# Substitutions in a minibinder for the Acinetobacter head completion adaptor

A glutamate stands among leucines on a helix of the head completion adaptor from Acinetobacter, placing a negative charge beside greasy side chains. This protein is our target, and the binder is a helical miniprotein of 68 residues.

Target sequence: MTNRVDIANQALSLVGADSITSFEENTSTARRMRTVYDTSRKALLRLHPFQCSTKRIKLNPISTQPEFGYSYQFQLPDDLIRIINANTEDYVVETDRLLSDQSELNLVYVYDNKNEETYDSLFTECLILYLASKITKAVTGSQGTADSYYMQCQELIKQAKAVQAQEVPSQQFFKDSDYSLIRGH

Starting binder: HSPAMRRAERQARAVIDPLREKYGVSDEELRRLIEEALAAAKGDAEAFKLRLLRLFFQAAFEREQRRQ

Co-folded model of the target and the binder:
């Protein structure tokens, strides 16, 4: 079961810093982690639509209408990070509202998931790297090392997508994999 | 290893094996990374796959930095 102290301590271990027992302890390490944790979570969620932070909602229009261009407008959820899809491809986002000609909105979106118990392994590993990238200059004095952790995070996301694409069901693929295993002994 | 763990290793190695020569990651080093990822995953195949990928990219990046 994943919690935020565990995630923070894994990031601290990567950069060679002392662990913390609480985000609220009176140490420079804990203060630094409090500064970067929430913004790192949100930034990471904006980089990739992680499955553990995806949800659906149906919305009715608000009582005011757009001045022109669309028939309806909808109040977007406060926790929205990015839209994945909607029940129409013809919409615009203005401030915290979505404008559409549809009389209801079926929205799939990435939200700011603050519950670490629901994180999957990809998000957890990425968050550890991202946090390491944000704290390493203060600990090691090296921006190069900070850039390295950030690049590792992006590479992990990229390769996780490639692995998922390789999981597309195919009788030829599974047959080739079995053949390769026999050949490899 | 369970069927899920074997599948997870195959998926990770599909990414790793083409890149090992480029970054100079030996069979012996990869074996150590696999063992570390297995220990960290505690039987969770998805956790094993992602940890192995992370460990590999960390090793590859470190080797690339030494070449520069």
């Amino acid at each position: 079961m994943t919690n935020r102290v565990d995630i923070a301590n894994q990031a601290l271990s990567l950069v060679g810093a002392d662990s913390i027992t609480s985000f609220e302890e009176n140490t420079s390490t804990a203060r630094r982690m409090r500064t970067v944790y929430d913004t790192s979570r949100k930034a990471l969620l904006r980089l990739h639509p992680f499955q553990c932070s995806t949800k659906r909602i149906k919305l009715n229009p608000i009582s005011t209408q757009p001045e022109f261009g669309y028939s309806y407008q909808f109040q977007l959820p406060d926790d929205l990070i990015r839209i994945i899809n909607a029940n129409t491809e013809d919409y615009v986002v203005e401030t915290d509202r979505l404008l559409s000609d549809q009389s209801e909105l079926n929205l799939v979106y990435v939200y700011d998931n603050k519950n670490e118990e629901t994180y999957d392994s990809l998000f957890t590993e990425c968050l550890i790297l991202y946090l390491a990238s944000k704290i390493t200059k203060a600990v090691t004095g090296s921006q190069g090392t900070a850039d390295s952790y950030y690049m590792q995070c992006q590479e992990l996301i990229k390769q996780a997508k490639a692995v998922q694409a390789q999981e597309v069901p195919s009788q030829q693929f599974f047959k080739d994999s079995d053949y390769s295993l026999i050949r490899g002994h | 290893h369970s069927p899920a763990m074997r599948r997870a290793e195959r998926q990770a190695r599909a990414v790793i094996d083409p890149l090992r020569e480029k970054y100079g990651v030996s069979d012996e080093e990869l074996r150590r990374l696999i063992e570390e990822a297995l220990a960290a995953a505690k039987g969770d195949a998805e956790a094993f796959k992602l940890r192995l990928l992370r460990l590999f990219f960390q090793a590859a990046f470190e080797r690339e930095q030494r070449r520069q």

All structures and outcomes here are computed rather than measured, with each effect resting on how a structure prediction model rates the interface. Each round makes substitutions in the template, the best binder so far. The first template is the starting design, which the model cannot place on the target with confidence.

## Round 1: L50V and L53P

Two leucines in binder helix 3 become valine and proline. Neither has reliable contacts to begin with. The variant is a poorer predicted binder, and its position stays uncertain. Proline tends to disrupt helices and valine offers less surface than leucine, so either could contribute.

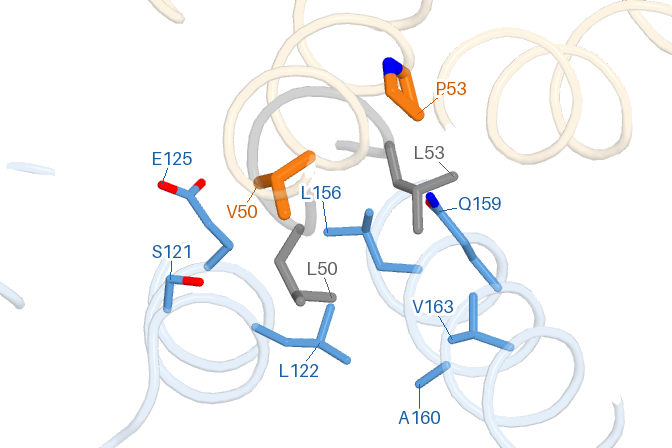
L50V and L53P near target Leu122, Leu156 and Ala160, with old side chains gray, new ones orange and target residues blue. Each close-up shows one of several predicted models, with close polar atoms joined by dashes; the text follows the consensus of the predictions, so the two can differ.

## Round 2: V15M

Val15, in binder helix 1 and without a known partner, becomes the longer, more flexible methionine. This gives a poorer predicted binder. Neither version docks convincingly, so contacts cannot explain the difference.

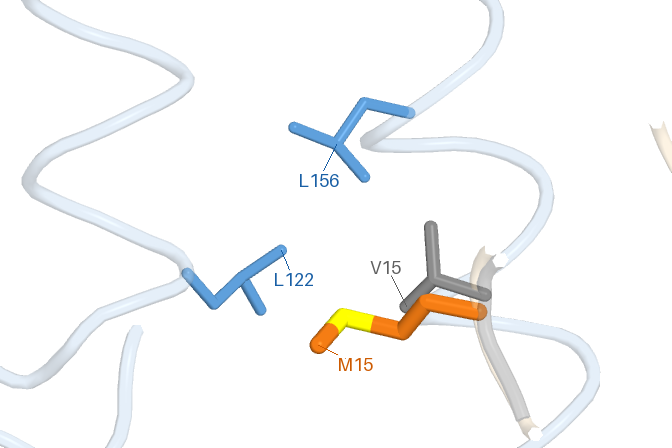
V15M near target Leu122 and Leu156, with the old binder laid onto the new pose.

## Round 3: Q11L and L53F

Binder Gln11 in helix 1 becomes leucine and Leu53 becomes phenylalanine, again at positions with no established contacts. The result is a poorer predicted binder, still without a trustworthy pose. Adding hydrophobic surface is evidently not enough in itself.

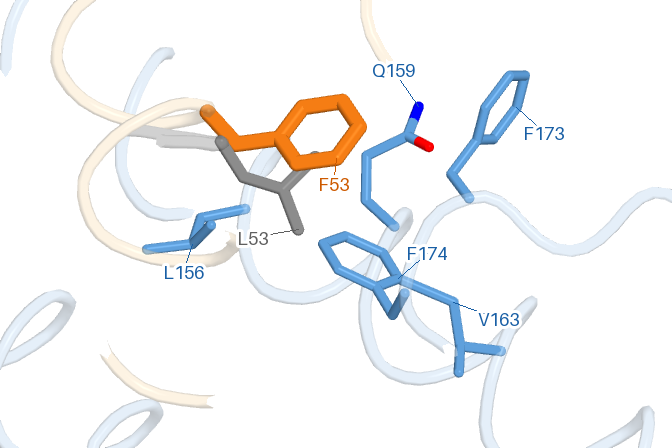
L53F with target Leu156, Gln159 and Val163.

## Round 4: Q11I, A47Y and F61H

Binder Gln11 becomes isoleucine, while in helix 3 Ala47 grows to tyrosine and Phe61 becomes the more polar histidine. None of the old residues has a defined partner. Together they make a poorer predicted binder. No dependable interface appears, leaving the cause unknown.

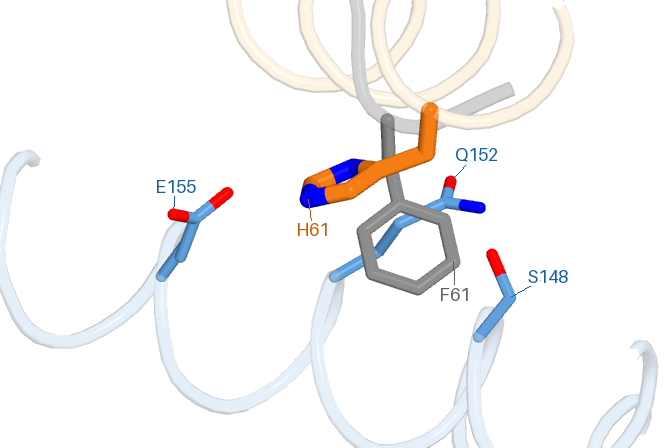
F61H with target Ser148, Gln152 and Glu155, the old binder laid onto the new pose.

## Round 5: Q11D, A14Y and V15R

The still undocked helix 1 receives an acid, an aromatic ring and a base in place of Gln11, Ala14 and Val15. This is a poorer predicted binder, with no reliable contacts to say why. The starting design remains the template.

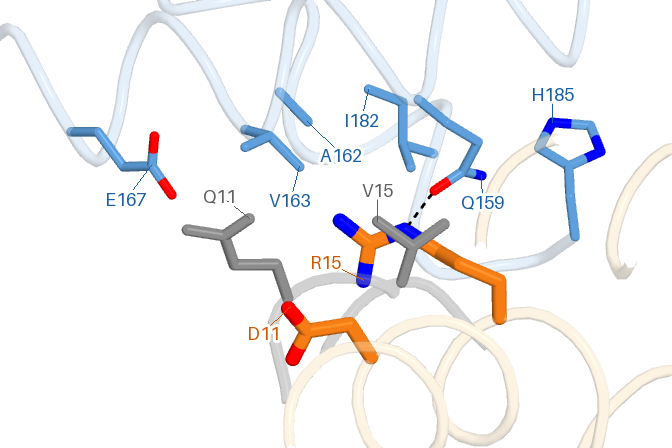
V15R and Q11D with target Gln159, Ala162, Val163 and Glu167.

## Round 6: L50F

Binder Leu50, which has no settled contacts, becomes phenylalanine. The variant is a far better predicted binder and becomes the template.

The binder now has a defined pose, with Phe50 resting against target Ser121, Leu122 and Ala160. Because this is a lone substitution, the gain belongs to it. The broad, rigid ring probably fills a largely nonpolar space between two target helices better than leucine can.

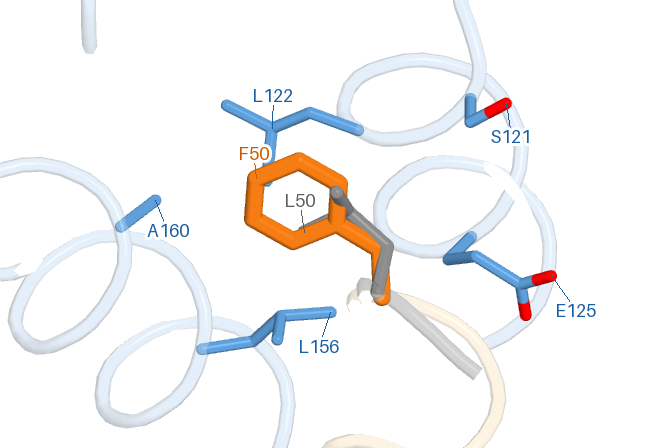
L50F with target Ser121, Leu122 and Ala160.

## Round 7: K49E and L53Q

Binder Lys49 lies against target Val163, and Leu53 against target Leu156. The first reverses its charge and the second turns polar. The outcome is a much poorer predicted binder.

The pose becomes uncertain. Glutamate at 49 may be repelled by nearby target Glu167, and glutamine is a less natural partner for Leu156, but the round cannot separate these effects.

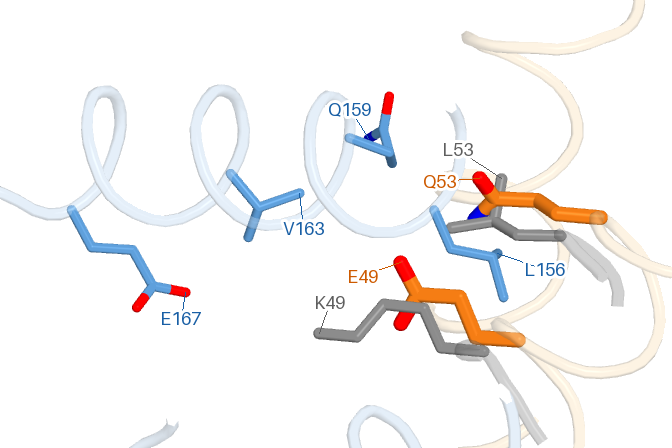
L53Q and K49E with target Leu156, Val163 and Glu167.

## Round 8: Q11R, F50Y and F61R

In the template, Gln11 touches target Val163, Phe50 sits on target Ser121, Leu122 and Ala160, and Phe61 covers target Met151 and Gln152. With arginine, tyrosine and arginine in their places, we get a far poorer predicted binder.

Arg11 forms a salt bridge with target Glu167, and Tyr50 keeps the ring's contacts while adding a hydrogen bond to target Gln164. Arg61 retains Gln152 but loses Met151. Lost nonpolar packing or the cost of burying a hydroxyl may be responsible. New polar bonds do not guarantee a better interface.

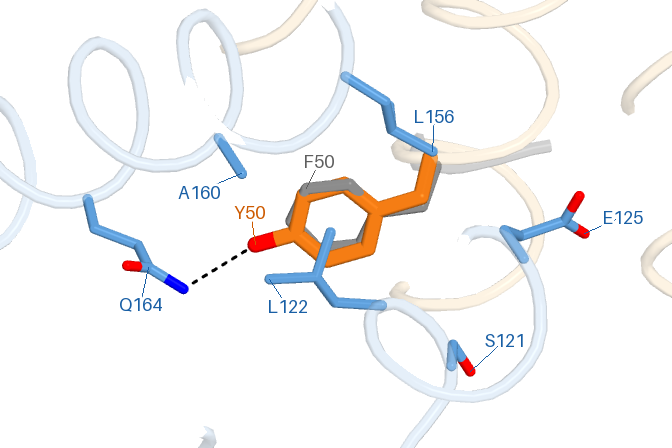
F50Y with target Ser121, Leu122, Ala160 and Gln164.

## Round 9: E46S and F50L

Binder Glu46, which only grazes target Ser121, becomes serine, and Phe50 leaves its place on target Ser121, Leu122 and Ala160 to the original leucine. This is a much poorer predicted binder, and the model can no longer place it. Given round 6, losing the ring is the likely cause, although the serine is not tested alone.

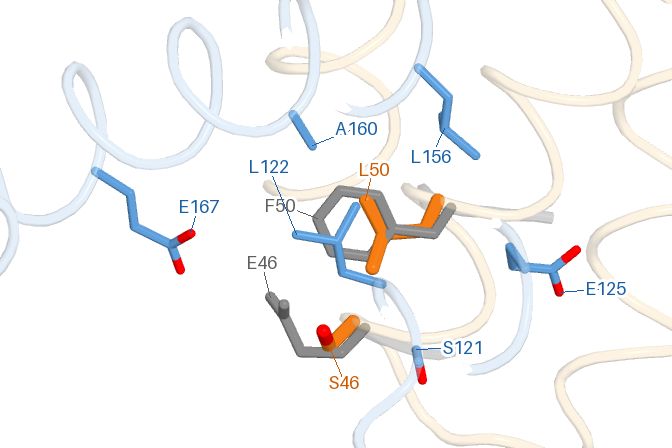
F50L and E46S with target Ser121, Leu122, Ala160 and Glu167.

## Round 10: Q11E and F57L

Binder Gln11, against target Val163, becomes glutamate. Phe57 in helix 3, which lies across target Gln152, Glu155 and Gln159, shrinks to leucine. The pair yields a better predicted binder, and both substitutions enter the template.

Leu57 contacts target Glu155 and Leu156, while Glu11 only brushes target Val163 and Gln166. Binder Val15 also gains contacts with target Ala162 and Val163. The smaller residue at 57 may let the helices settle closer, though neither substitution can be credited alone.

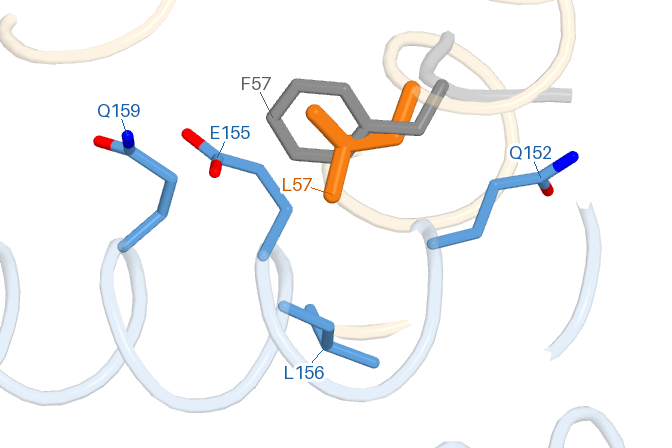
F57L with target Gln152, Glu155, Leu156 and Gln159.

## Round 11: R66E

Arg66, near the end of binder helix 3, makes no lasting contact with the target and becomes glutamate. The variant is an essentially equivalent predicted binder, so the template keeps arginine. Glu66 finds no partner either, which probably explains why the charge matters so little.

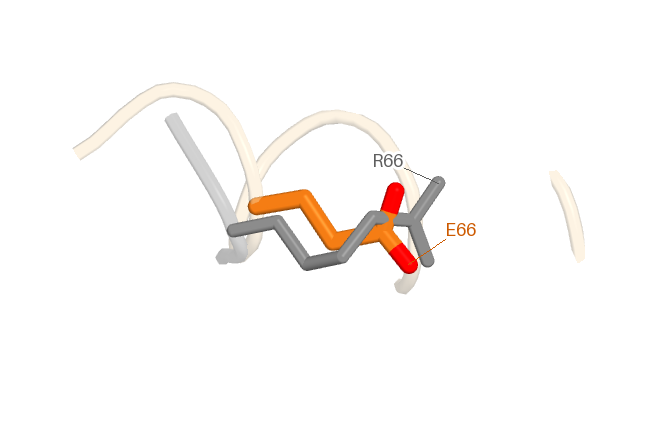
R66E, with no target residue near enough to be drawn.

## Round 12: V15N, L53W and R54M

Binder Val15 contacts target Gln159, Ala162 and Val163, and Leu53 contacts target Leu156. Arg54 lies along target Glu125 and Leu129, forming a salt bridge with the glutamate. Changing them to asparagine, tryptophan and methionine produces a far poorer predicted binder.

No reliable pose survives. A polar group on a nonpolar patch, an oversized ring and a lost charge pair are all plausible causes.

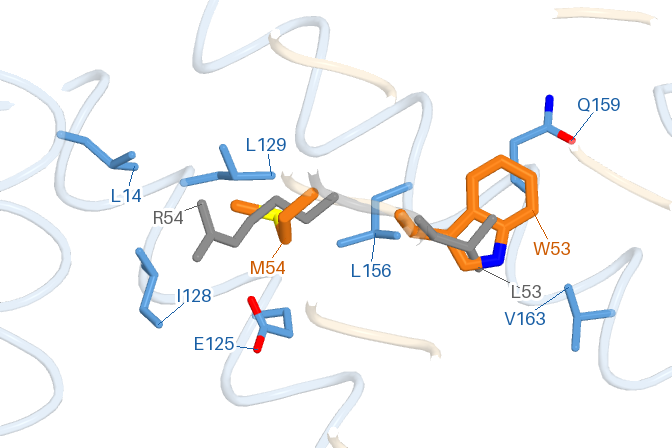
R54M and L53W with target Glu125, Leu129 and Leu156, the variant laid onto the earlier design's pose.

## Round 13: L19Q, A41G and Q65E

Leu19 in binder helix 1 has only a glancing contact with target Gln159, Ala41 in helix 2 has no steady partner, and Gln65 in helix 3 just reaches target Gly144 and Ser148. With glutamine, glycine and glutamate there, the design is a better predicted binder. All three are carried forward.

Gln19 hydrogen bonds to target Gln159 and Glu65 to target Ser148, while Gly41 stays clear of the target. Binder Ala14 now meets target Gln166, and Leu53 extends to target Gln159 and Ala160, although Phe50 loses target Ser121. Matching polar partners at the rim plausibly helps, but the individual contributions are unknown.

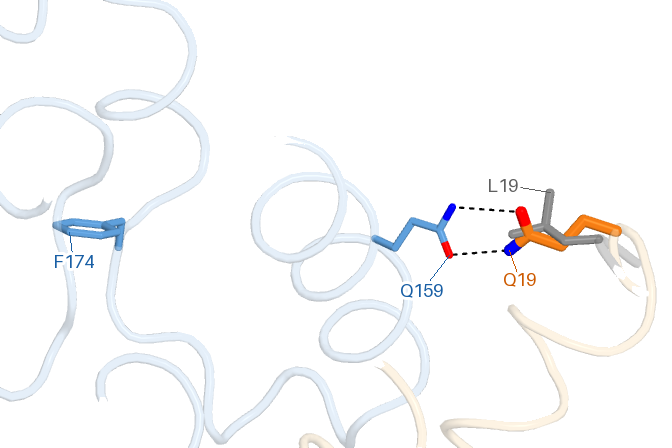
L19Q with target Gln159 and Phe174.

## Round 14: K49R and R51L

Binder Lys49 touches target Val163 and forms a salt bridge with target Glu167. Arg51 hydrogen bonds to target Gln10 and pairs with target Glu125. Arginine at 49 and leucine at 51 make a much poorer predicted binder, whose placement is uncertain.

K49R preserves the charge, whereas leucine can make neither of Arg51's polar bonds. R51L is therefore the stronger suspect, though this remains an inference.

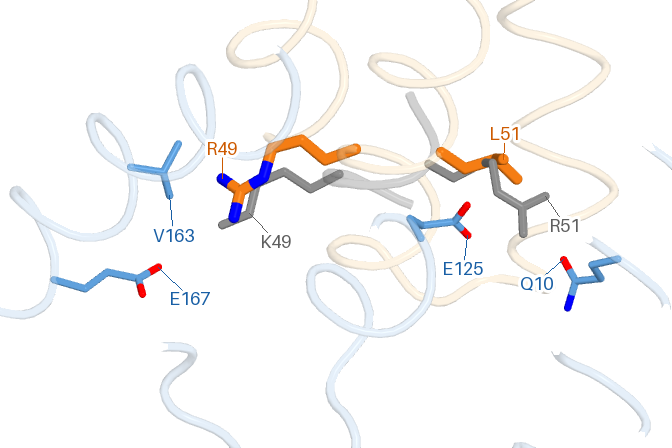
R51L and K49R with target Gln10, Glu125, Val163 and Glu167.

## Round 15: R54I

Binder Arg54, with its salt bridge to target Glu125 and its packing on target Leu129, becomes isoleucine. On its own, this gives a far poorer predicted binder, and the defined pose is lost.

Arginine probably suits this spot because its hydrocarbon stem can lie against the leucine while its tip pairs with the acid. Isoleucine, like the methionine of round 12, supplies only the nonpolar half.

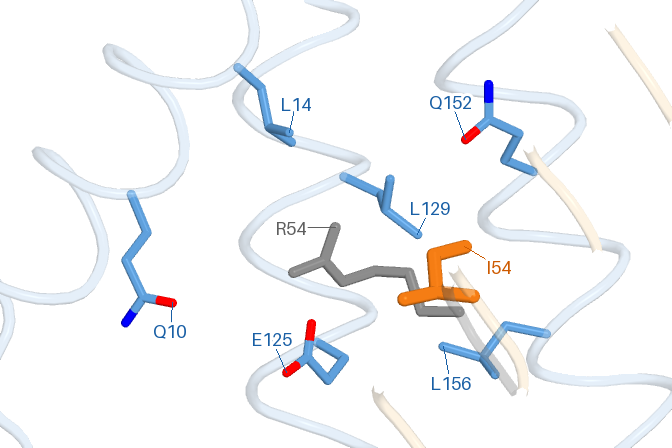
R54I with target Glu125, Leu129 and Leu156.

## Round 16: Q19N and F61N

Binder Gln19 hydrogen bonds to target Gln159, and Phe61 spans target Met151, Gln152 and Glu155. Both become asparagine, resulting in a much poorer predicted binder.

Asn19, one carbon shorter, has no steady partner. Asn61 keeps Gln152 and hydrogen bonds to target Ser148, but gives up Met151 and Glu155. Helix 1 also loses contacts with target Ala162 and Gln166, while Phe50 regains target Ser121. The one new bond apparently cannot repay the lost reach and surface.

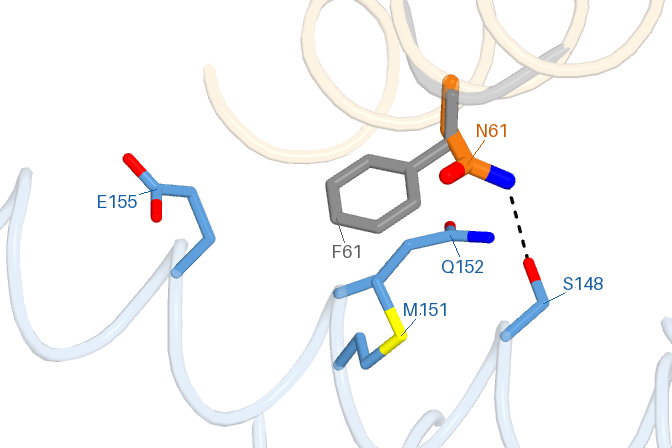
F61N with target Ser148, Met151, Gln152 and Glu155.

## Round 17: A47T and L53R

Binder Ala47 makes a backbone hydrogen bond to target Ser121, and Leu53 nestles against target Leu156, Gln159 and Ala160. With threonine and arginine in their places, the variant is a far poorer predicted binder and cannot be docked confidently. Branched threonine may crowd the close backbone approach, and arginine may force a charge into a mostly nonpolar spot.

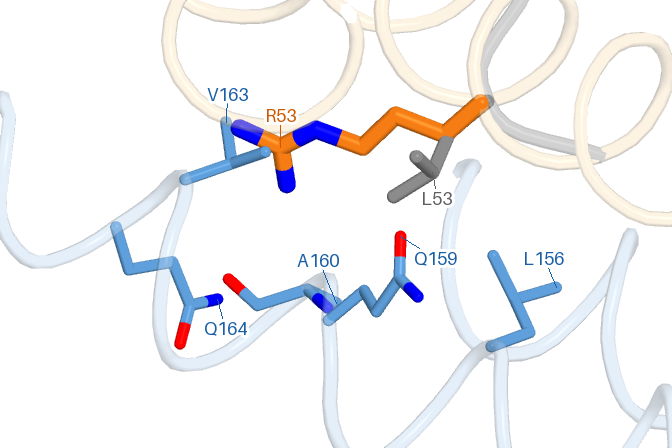
L53R with target Leu156, Gln159 and Ala160, the variant laid onto the earlier design's pose.

## The resulting design

The best design is the template from round 13, carrying Q11E, L19Q, A41G, L50F, F57L and Q65E. It is a far better predicted binder than the start, and its interface is modelled with confidence.

Final binder: HSPAMRRAEREARAVIDPQREKYGVSDEELRRLIEEALAAGKGDAEAFKFRLLRLFLQAAFEREERRQ

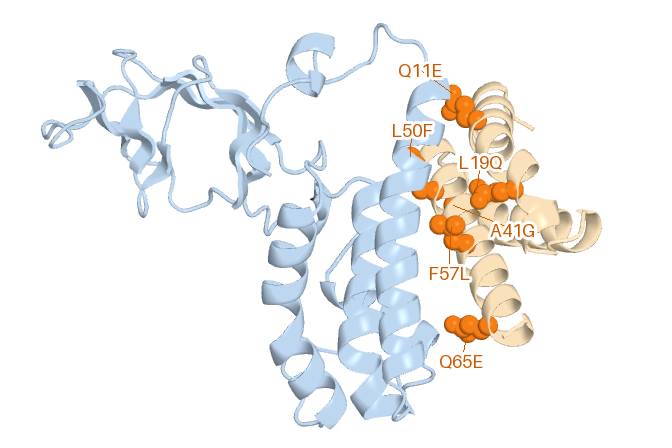
The whole final complex, with the target pale blue, the binder pale orange and side chains that differ from the start as orange spheres.

## What this target wants from a binder

The predictions favor a nonpolar stripe along binder helix 3. Its best supported member is phenylalanine at 50, against target Leu122 and Ala160. Leucines at 53 and 57 flank target Leu156, and phenylalanine at 61 covers target Met151. From helix 1, valine at 15 meets target Ala162 and Val163.

Beside this stripe, the predictions favor positive charges facing the target's acids: arginines at 51 and 54 for Glu125, and lysine at 49 for Glu167. Only Arg54 is tested alone. At the rim, binder Gln19 and Glu65 supply hydrogen bonds to target Gln159 and Ser148, and the backbone of the small Ala47 reaches target Ser121. Binder Glu11 and Glu46 both sit near the like charge of target Glu167, so they should not be read as ideal choices.

The predictions argue against shrinking the ring at 50 or putting a purely nonpolar residue at 54. Every variant that replaces Val15, Leu53 or Phe61 also fares worse, though mostly alongside other substitutions. Avoid trading nonpolar packing for an extra polar bond, and expect little from a charge swap at a position that, like 66, does not reach the target.